Biochemist: A leucine on one helix of our target, AP complex subunit sigma, lies at the heart of the site that this nanobody covers.

The target sequence is: MIKAILIFNNHGKPRLSKFYEHYTEDTEQQIIRETFHLVSKRDENVCNFLEGGMLIGGSDYKLIYRHYATLYFVFCVDSSESELGILDLIQVFVETLDKCFENVCELDLIFHVDKVHNILAEMVMGGMVLETNMNEIITQVDAQNKMEKSERQFEEIVSLFHNVDFSR

The starting nanobody is: EVQLVESGGGLVQPGGSLTLSCAASGFTFSEAALAWYRQAPGKKRELVAFILHDGYTGYMDSVKGRFTISRDNAKNSVYLQMNSLRAEDTAVYYCAADHYYSGEESWGQGTLVTVSS

Modelled complex:
């Protein structure tokens, strides 16, 4: 099971945090800080997985991560998840973001966090991996975007009918 | 059918070198994540090295600088170059593939590496 998904920049500023276990907000912030310290102190030539910290699972959990230029993508998982499988999932997630945002950057995560959560929700629900096929994820995200656009267009049409009625 | 076939294992002296090979078939190799795992007698299987479809690699701490993973998408093959071998590297080495996190990893049968004088 996935326990948390965290994205940081190189300075430790969170860009996304999703917890699949209940914590207080103060504890979540402490986990975020601890995770950044554990991950950012490692050399780029070191392995991409380590034991969880004091606040998130310890030796029962693993932190599996990848550094993409200015961003760290970190998944905290229990022993039921394959290390290779989670590394592959991180890559699918980043490639999906890159395709959806057409060369994704840090600002896209800041200003479009709702879309990032929608992409993540197609991949992971309640800590369970649902979908890892990038083409299927993109298809589902595109379908959601079309539904949202159609809802806005319908609201515009209803507004036009209202205006016509009043001009009588 | 997915197949992963390891080769290149054997007996080697401490400080020696071996190259492990894994030939793959039955899936789109260029899109898969590939890894080498090992299992020593009485120990849990452990991830040794991985290579993702974009060429990104990682290694366990104890093999970093001694082992190199590589892939050849034209030959549907993944390799593990093992240098400066130690007795602690003695294990059965398994090739593994993950394609879209299909719920199961595909595994080879393993190749034995024995490091002994």
């Amino acid at each position: 099971m996935i326990k948390a998904i965290l994205i940081f920049n190189n300075h430790g500023k969170p860009r996304l945090s999703k917890f699949y276990e209940h914590y207080t907000e103060d504890t979540e912030q402490q986990i975020i800080r601890e995770t950044f310290h554990l991950v950012s102190k490692r050399d780029e030539n070191v392995c991409n997985f380590l034991e969880g910290g004091m606040l998130i699972g310890g030796s029962d959990y693993k932190l599996i991560y990848r550094h993409y230029a200015t961003l760290y993508f970190v998944f905290c998982v229990d022993s039921s998840e394959s290390e290779l499988g989670i590394l592959d999932l991180i890559q699918v997630f980043v490639e999906t973001l890159d395709k959806c945002f057409e060369n994704v950057c840090e600002l896209d995560l800041i200003f479009h966090v709702d879309k990032v959560h929608n992409i993540l929700a197609e991949m992971v629900m309640g800590g369970m991996v649902l979908e890892t096929n990038m083409n299927e994820i993109i298809t589902q995200v595109d379908a959601q975007n079309k539904m949202e656009k159609s809802e806005r267009q319908f609201e515009e049409i209803v507004s036009l009918f209202h205006n016509v009625d009043f001009s009588r | 059918e997915v197949q992963l076939v390891e080769s290149g294992g054997g007996l080697v002296q401490p400080g020696g070198s071996l190259t492990l090979s894994c030939a793959a078939s039955g899936f789109t190799f260029s899109e898969a994540a590939l890894a080498w795992y090992r299992q020593a007698p009485g120990k849990k299987r452990e991830l040794v090295a991985f290579i993702l479809h974009d060429g990104y690699t990682g290694y366990m701490d104890s093999v970093k600088g001694r082992f190199t993973i590589s892939r050849d998408n034209a030959k549907n093959s993944v390799y593990l170059q093992m240098n400066s071998l130690r007795a602690e590297d003695t294990a059965v080495y398994y090739c593994a593939a993950d394609h879209y996190y299909s719920g199961e990893e595909s595994w080879g049968q393993g190749t034995l590496v024995t490091v002994s004088s």

How do they meet, numbering each chain sequentially rather than by an antibody scheme?

Structural biologist: Every structure and outcome here is computed, and none comes from a binding measurement. That leucine, target L84, touches binder A33 and A35 in CDR1 and D98 in CDR3. The binder's CDR2 spreads across target C47, N48, R66, L87 and Q91, while CDR3 reaches target S82 and T132. We compare each trial with the baseline, the best design so far.

Biochemist: We begin with binder L to E at position 34, H to Y at position 53 and Y to L at position 100. A help, a hindrance or neither for binding?

Structural biologist: A predicted hindrance. In the baseline, binder L34 grazes target L84, H53 hydrogen-bonds to target Q91 and E95, and Y100 rests against target T132 with a backbone hydrogen bond. The variant has no reliable pose, so I can't say which contacts survive.

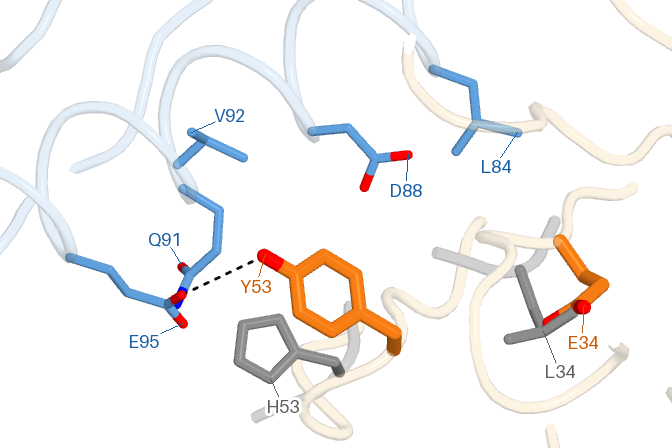
Binder H to Y at position 53 and L to E at position 34, old side chains gray and new orange, with target L84, Q91 and E95 in blue. Only one of the repeated predictions is pictured each time, with dashes for its possible hydrogen bonds; the description keeps to bonds found in a majority of the models.

Biochemist: Good or bad for binding: Y to H at position 100 with E to W at position 105?

Structural biologist: Bad, by the prediction. Histidine offers target T132 a smaller ring, and tryptophan replaces a glutamate that hydrogen-bonds to target S82. Either might cost something, but the new contacts are uncertain.

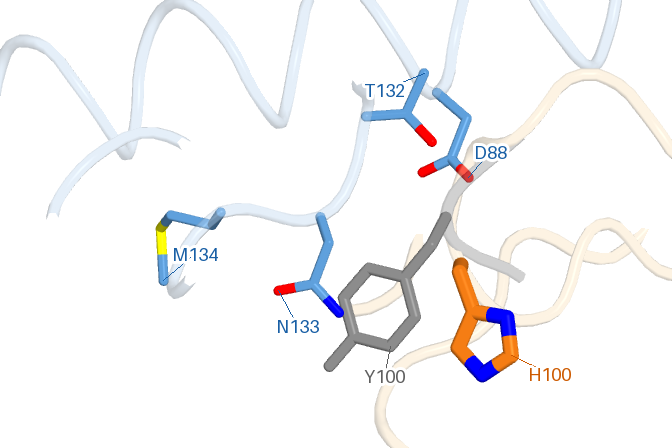
Binder Y to H at position 100, laid onto the baseline pose near target D88, T132 and N133.

Biochemist: True or false: with A to W at position 33 and Y to L at position 59, predicted binding falls below the baseline's.

Structural biologist: True, it is expected to bind less well. Binder A33 fits against target L84 and D88, where tryptophan may lack room. Binder Y59 pairs backbone to backbone with target C47, which leucine could in principle also do. Without a dependable pose, crowding is only a suspicion.

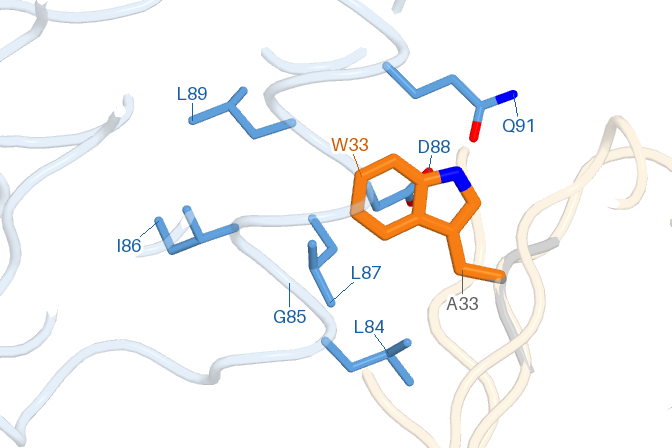
Binder A to W at position 33, laid onto the baseline pose near target L84, L87 and D88.

Biochemist: What is your verdict on Y to E at position 56 with Y to E at position 101?

Structural biologist: A large hindrance, as computed. Binder Y56 hydrogen-bonds to target N48 and leans on R66; binder Y101 hydrogen-bonds to target E81 and touches G85, V129 and T132. The variant can't be placed reliably, but losing both rings and bringing an acid toward E81 are plausible costs.

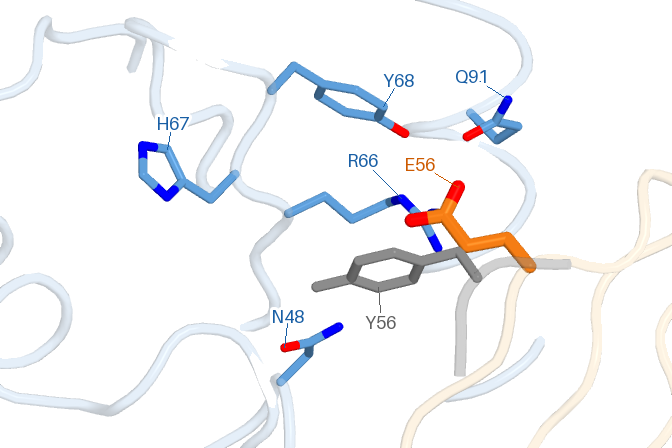
Binder Y to E at position 56, with target N48 and R66.

Biochemist: Good or bad: D to E at position 54 and Y to I at position 59?

Structural biologist: Bad, in the model. Binder D54 forms a salt bridge with target R66 and a hydrogen bond with Q91. Glutamate keeps the charge but may overreach, while branched isoleucine could disturb the backbone pairing with target C47. The new geometry is unresolved.

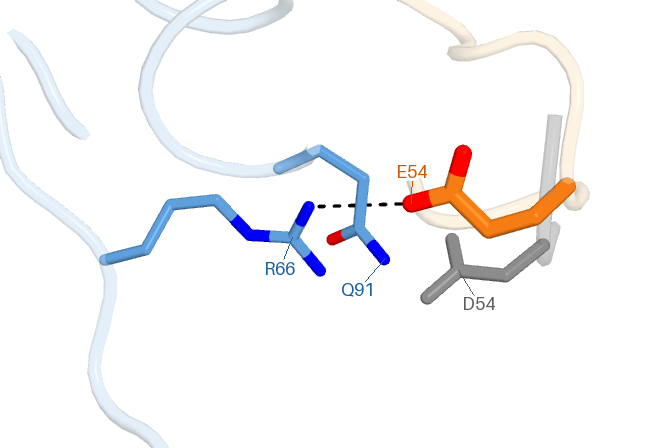
Binder D to E at position 54, with target R66 and Q91.

Biochemist: True or false: Y to W at position 56, D to I at position 98 and E to Q at position 105 weaken predicted binding.

Structural biologist: True, it is modelled as weaker. Binder D98 touches target L84 and sits near the like-charged D88, so isoleucine looks attractive on paper. But the binder's partners for target N48 and S82 change too, and no trustworthy pose emerges to explain the result.

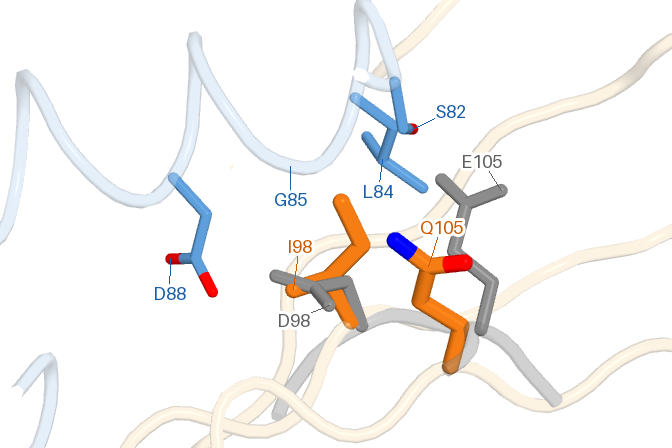
Binder D to I at position 98 and E to Q at position 105, laid onto the baseline pose near target S82, L84 and D88.

Biochemist: Help, hindrance or neither: F to Y at position 50 with A to K at position 96?

Structural biologist: A hindrance, the prediction says. Binder F50 lies against target N48 and L87, and binder A96 just brushes L84. A long, charged lysine may fit poorly beside that leucine, though the pose is uncertain and neither replacement is isolated.

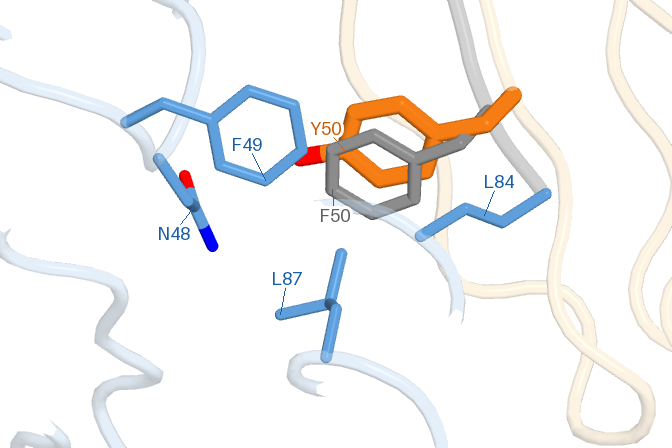
Binder F to Y at position 50, with target N48, F49, L84 and L87.

Biochemist: Good or bad: F to L at position 50, A to R at position 96 and D to K at position 98?

Structural biologist: Very bad, as predicted. The aromatic ring against target N48 and L87 goes, and two long, positive side chains replace short neighbors of target L84. That may spoil the hydrophobic fit, but there is no credible pose to confirm it.

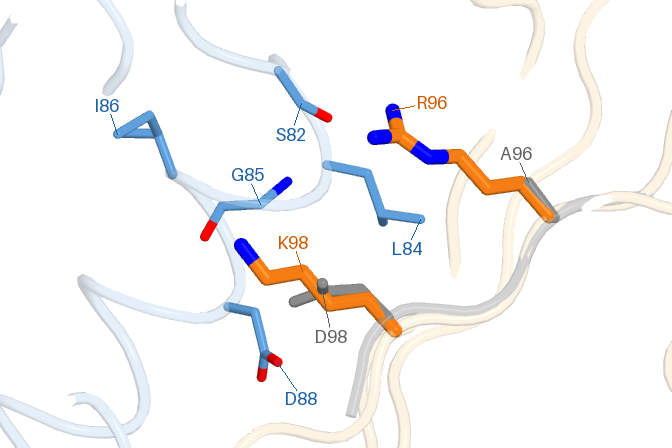
Binder D to K at position 98 and A to R at position 96, laid onto the baseline pose near target L84 and D88.

Biochemist: True or false: H to D at position 99 and Y to R at position 100 weaken predicted binding.

Structural biologist: False; it is predicted to bind better, and both replacements enter the baseline. Binder R100 keeps the backbone hydrogen bond to target T132 and adds salt bridges to D88 and E95. Binder H99 only skims D88, D99 has no lasting contact, and Y101 now touches target N133. Pairing arginine with two acids is the likely gain, though the replacements come together.

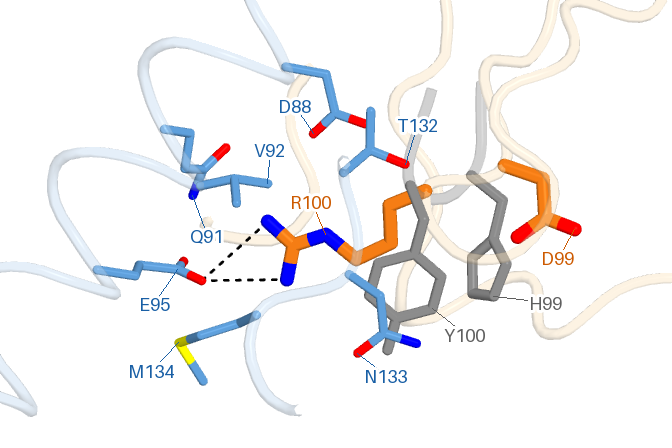
Binder Y to R at position 100 and H to D at position 99, with target D88, E95 and T132.

Biochemist: Your verdict on D to H at position 98 with E to Q at position 105?

Structural biologist: A computed hindrance. Histidine removes the like charge near target D88, and glutamine could still hydrogen-bond to target S82. The old contacts don't explain the loss, and the new ones can't be trusted.

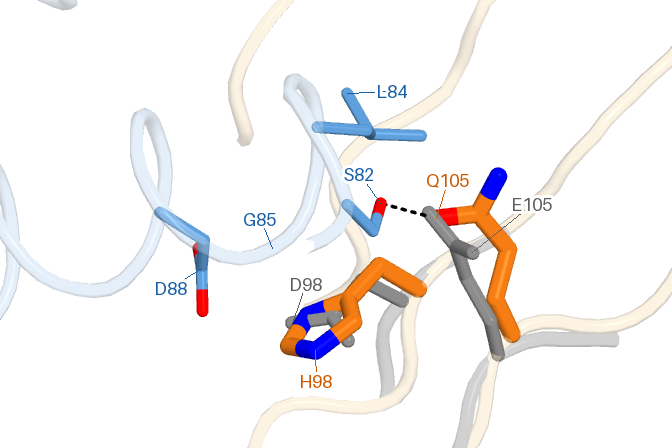
Binder D to H at position 98 and E to Q at position 105, with target S82, L84 and D88.

Biochemist: Good or bad: A to V at position 97 and D to Y at position 98?

Structural biologist: Bad, in the prediction. Binder A97 scarcely reaches target L84, while D98 sits against it. Both replacements add bulk and might crowd that leucine, although the variant's placement is unclear.

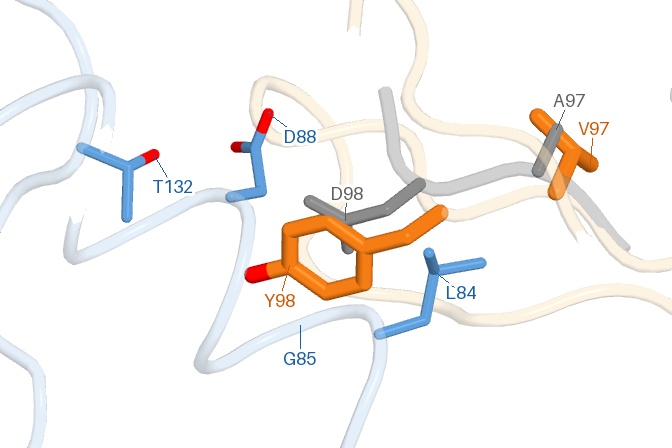
Binder D to Y at position 98 and A to V at position 97, with target L84, G85 and D88.

Biochemist: True or false: A to W at position 35 and T to S at position 57 lower the expected affinity.

Structural biologist: True, it is expected to bind far less well. Binder A35 nestles against target L84, whereas T57 only grazes target N45. I suspect tryptophan takes the space L84 needs, but no firm pose shows it.

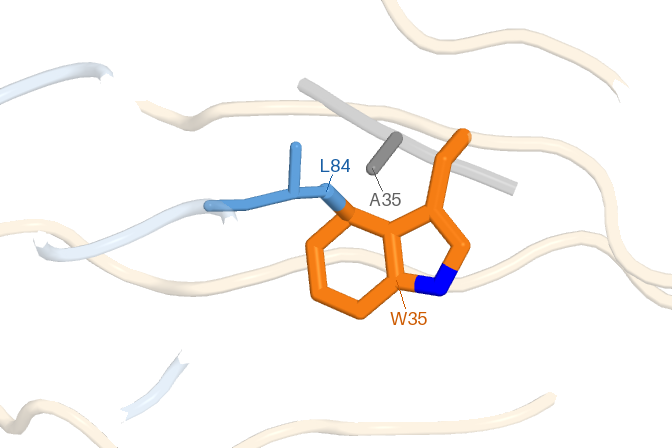
Binder A to W at position 35, with target L84.

Biochemist: Help, hindrance or neither: H to S at position 53 with E to Q at position 105?

Structural biologist: A large predicted help, and both join the baseline. Binder S53 keeps the hydrogen bond to target Q91 but gives up the one to E95, and Q105 still bonds to target S82. Binder R100 gains contact with target V92, while D54 loses its hydrogen bond to target Q91. Serine may let the arginine settle against the helix, and glutamine removes a negative charge near an acidic surface. Their shares can't be separated, but Q105's presence here points to position 98 in the earlier trials containing it.

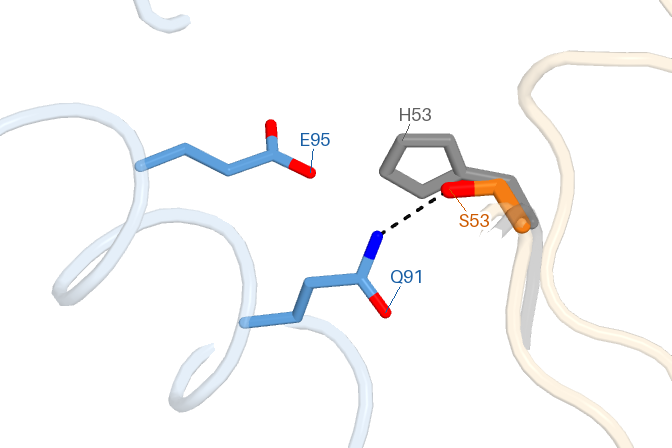
Binder H to S at position 53, with target Q91 and E95.

Biochemist: Good or bad: F to Y at position 50, Y to L at position 101 and S to T at position 102?

Structural biologist: Good, as modelled, and all three carry forward. Binder Y50 stays against target L87 and now hydrogen-bonds to N48, as an added hydroxyl allows. Binder L101 makes a backbone hydrogen bond to target N133 in place of tyrosine's packing, and T102 brushes target T132, where serine has no steady contact. No single replacement earns the credit, though lysine 96 now looks the likelier problem in the earlier Y50 trial.

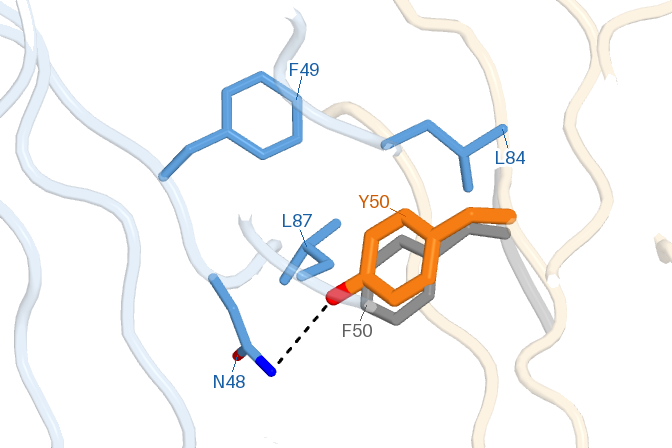
Binder F to Y at position 50, with target N48, F49, L84 and L87.

Biochemist: True or false: D to N at position 54 and D to R at position 98 weaken predicted binding.

Structural biologist: True, it is computed to bind far less well. Neutral asparagine cannot keep the salt bridge to target R66. Arginine might seem a good partner for target D88, but may not fit where binder D98 lies against L84, G85 and D88. The pose is too uncertain to tell.

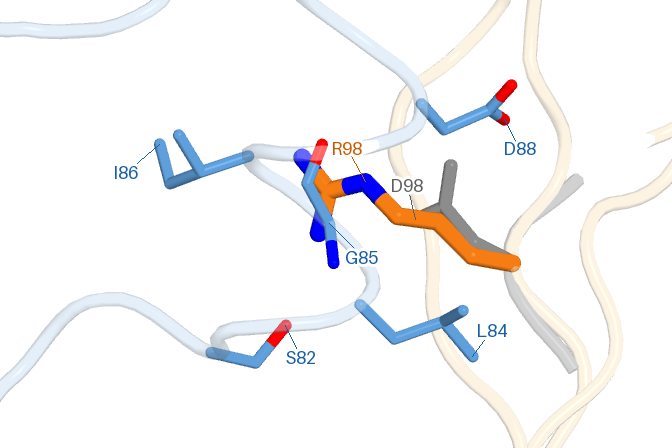
Binder D to R at position 98, laid onto the baseline pose near target L84, G85 and D88.

Biochemist: Your verdict on Y to S at position 56, D to R at position 98 and G to K at position 103?

Structural biologist: A large hindrance, by the prediction. Serine lacks tyrosine's reach toward target N48 and R66, arginine again adds bulk by target L84, and lysine replaces a flexible glycine that skims target T132. With no settled pose, any could contribute.

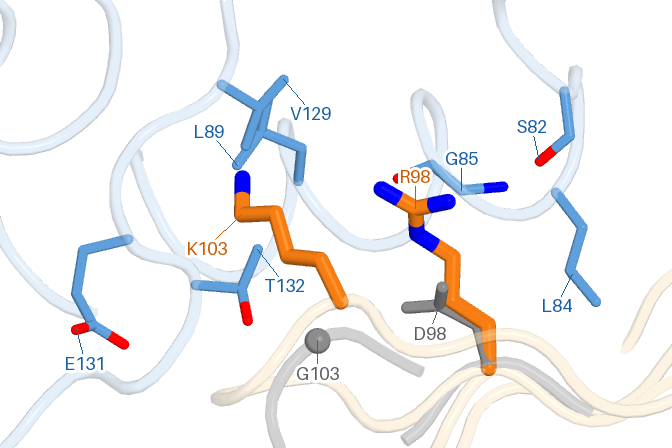
Binder D to R at position 98 and G to K at position 103, laid onto the baseline pose near target L84, G85 and T132.

Biochemist: Good or bad: S to F at position 53 and A to T at position 97?

Structural biologist: Very bad, as computed. Binder F53 trades the hydrogen bond to target Q91 for packing against D88, Q91, V92 and E95, and T97 loses alanine's faint contact with target L84. Binder Y50 gains contacts with target C47, L84 and the N48 backbone. However, binder A33 leaves target D88, and framework Y37 loses hydrogen bonds to target E83 and the L84 backbone. Covering acids with a nonpolar ring may cost more than the added contact returns.

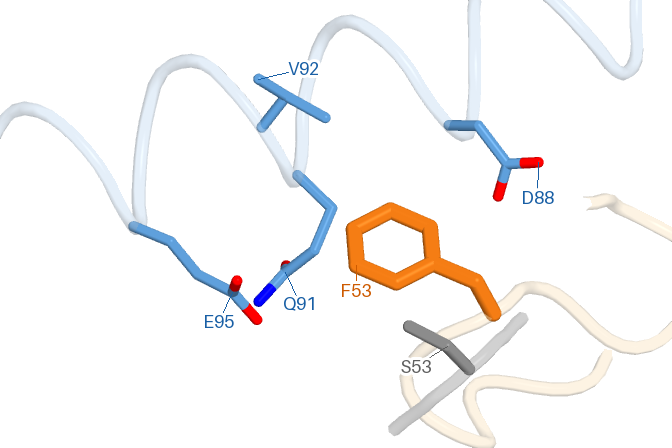
Binder S to F at position 53, with target D88, Q91, V92 and E95.

Biochemist: Which design comes out best overall?

Structural biologist: The one carrying Y50, S53, D99, R100, L101, T102 and Q105. It has a confidently modelled interface and is predicted to bind far better than the start.

Its sequence is: EVQLVESGGGLVQPGGSLTLSCAASGFTFSEAALAWYRQAPGKKRELVAYILSDGYTGYMDSVKGRFTISRDNAKNSVYLQMNSLRAEDTAVYYCAADDRLTGEQSWGQGTLVTVSS

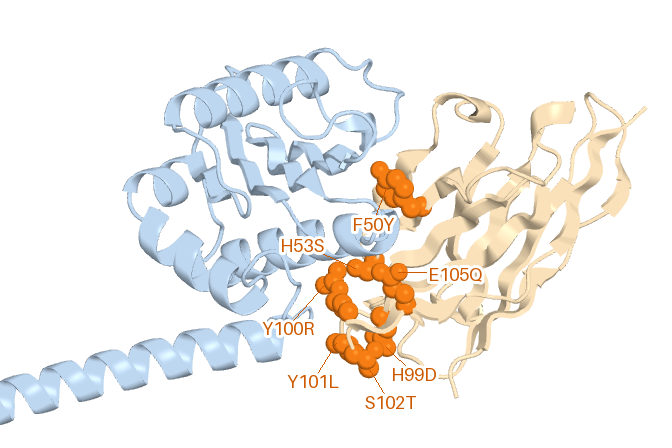
The whole final complex, target pale blue and binder pale orange, with side chains that differ from the start as orange spheres.

Biochemist: So what does this target want from a binder?

Structural biologist: Replacements always come in groups here, so each preference is an inference. Around target L84, the predictions favor small alanines at binder positions 33, 35, 96 and 97, with Y37 alongside. They favor arginine at 100 to bridge target D88 and E95, a small polar residue at 53 for target Q91, and glutamine at 105 for target S82. Tyrosines at 50 and 56 suit target N48, and aspartate at 54 suits target R66. Binder D61 pairs with target R42, while backbone hydrogen bonds tie binder Y59 to target C47, and CDR3 to target T132 and N133.

The predictions disfavor bulky or long, charged side chains around L84, a large aromatic ring at 53, and giving up Y56 or D54. They also favor keeping binder D98 despite its like-charged neighbor, since every variant that replaces it fares worse.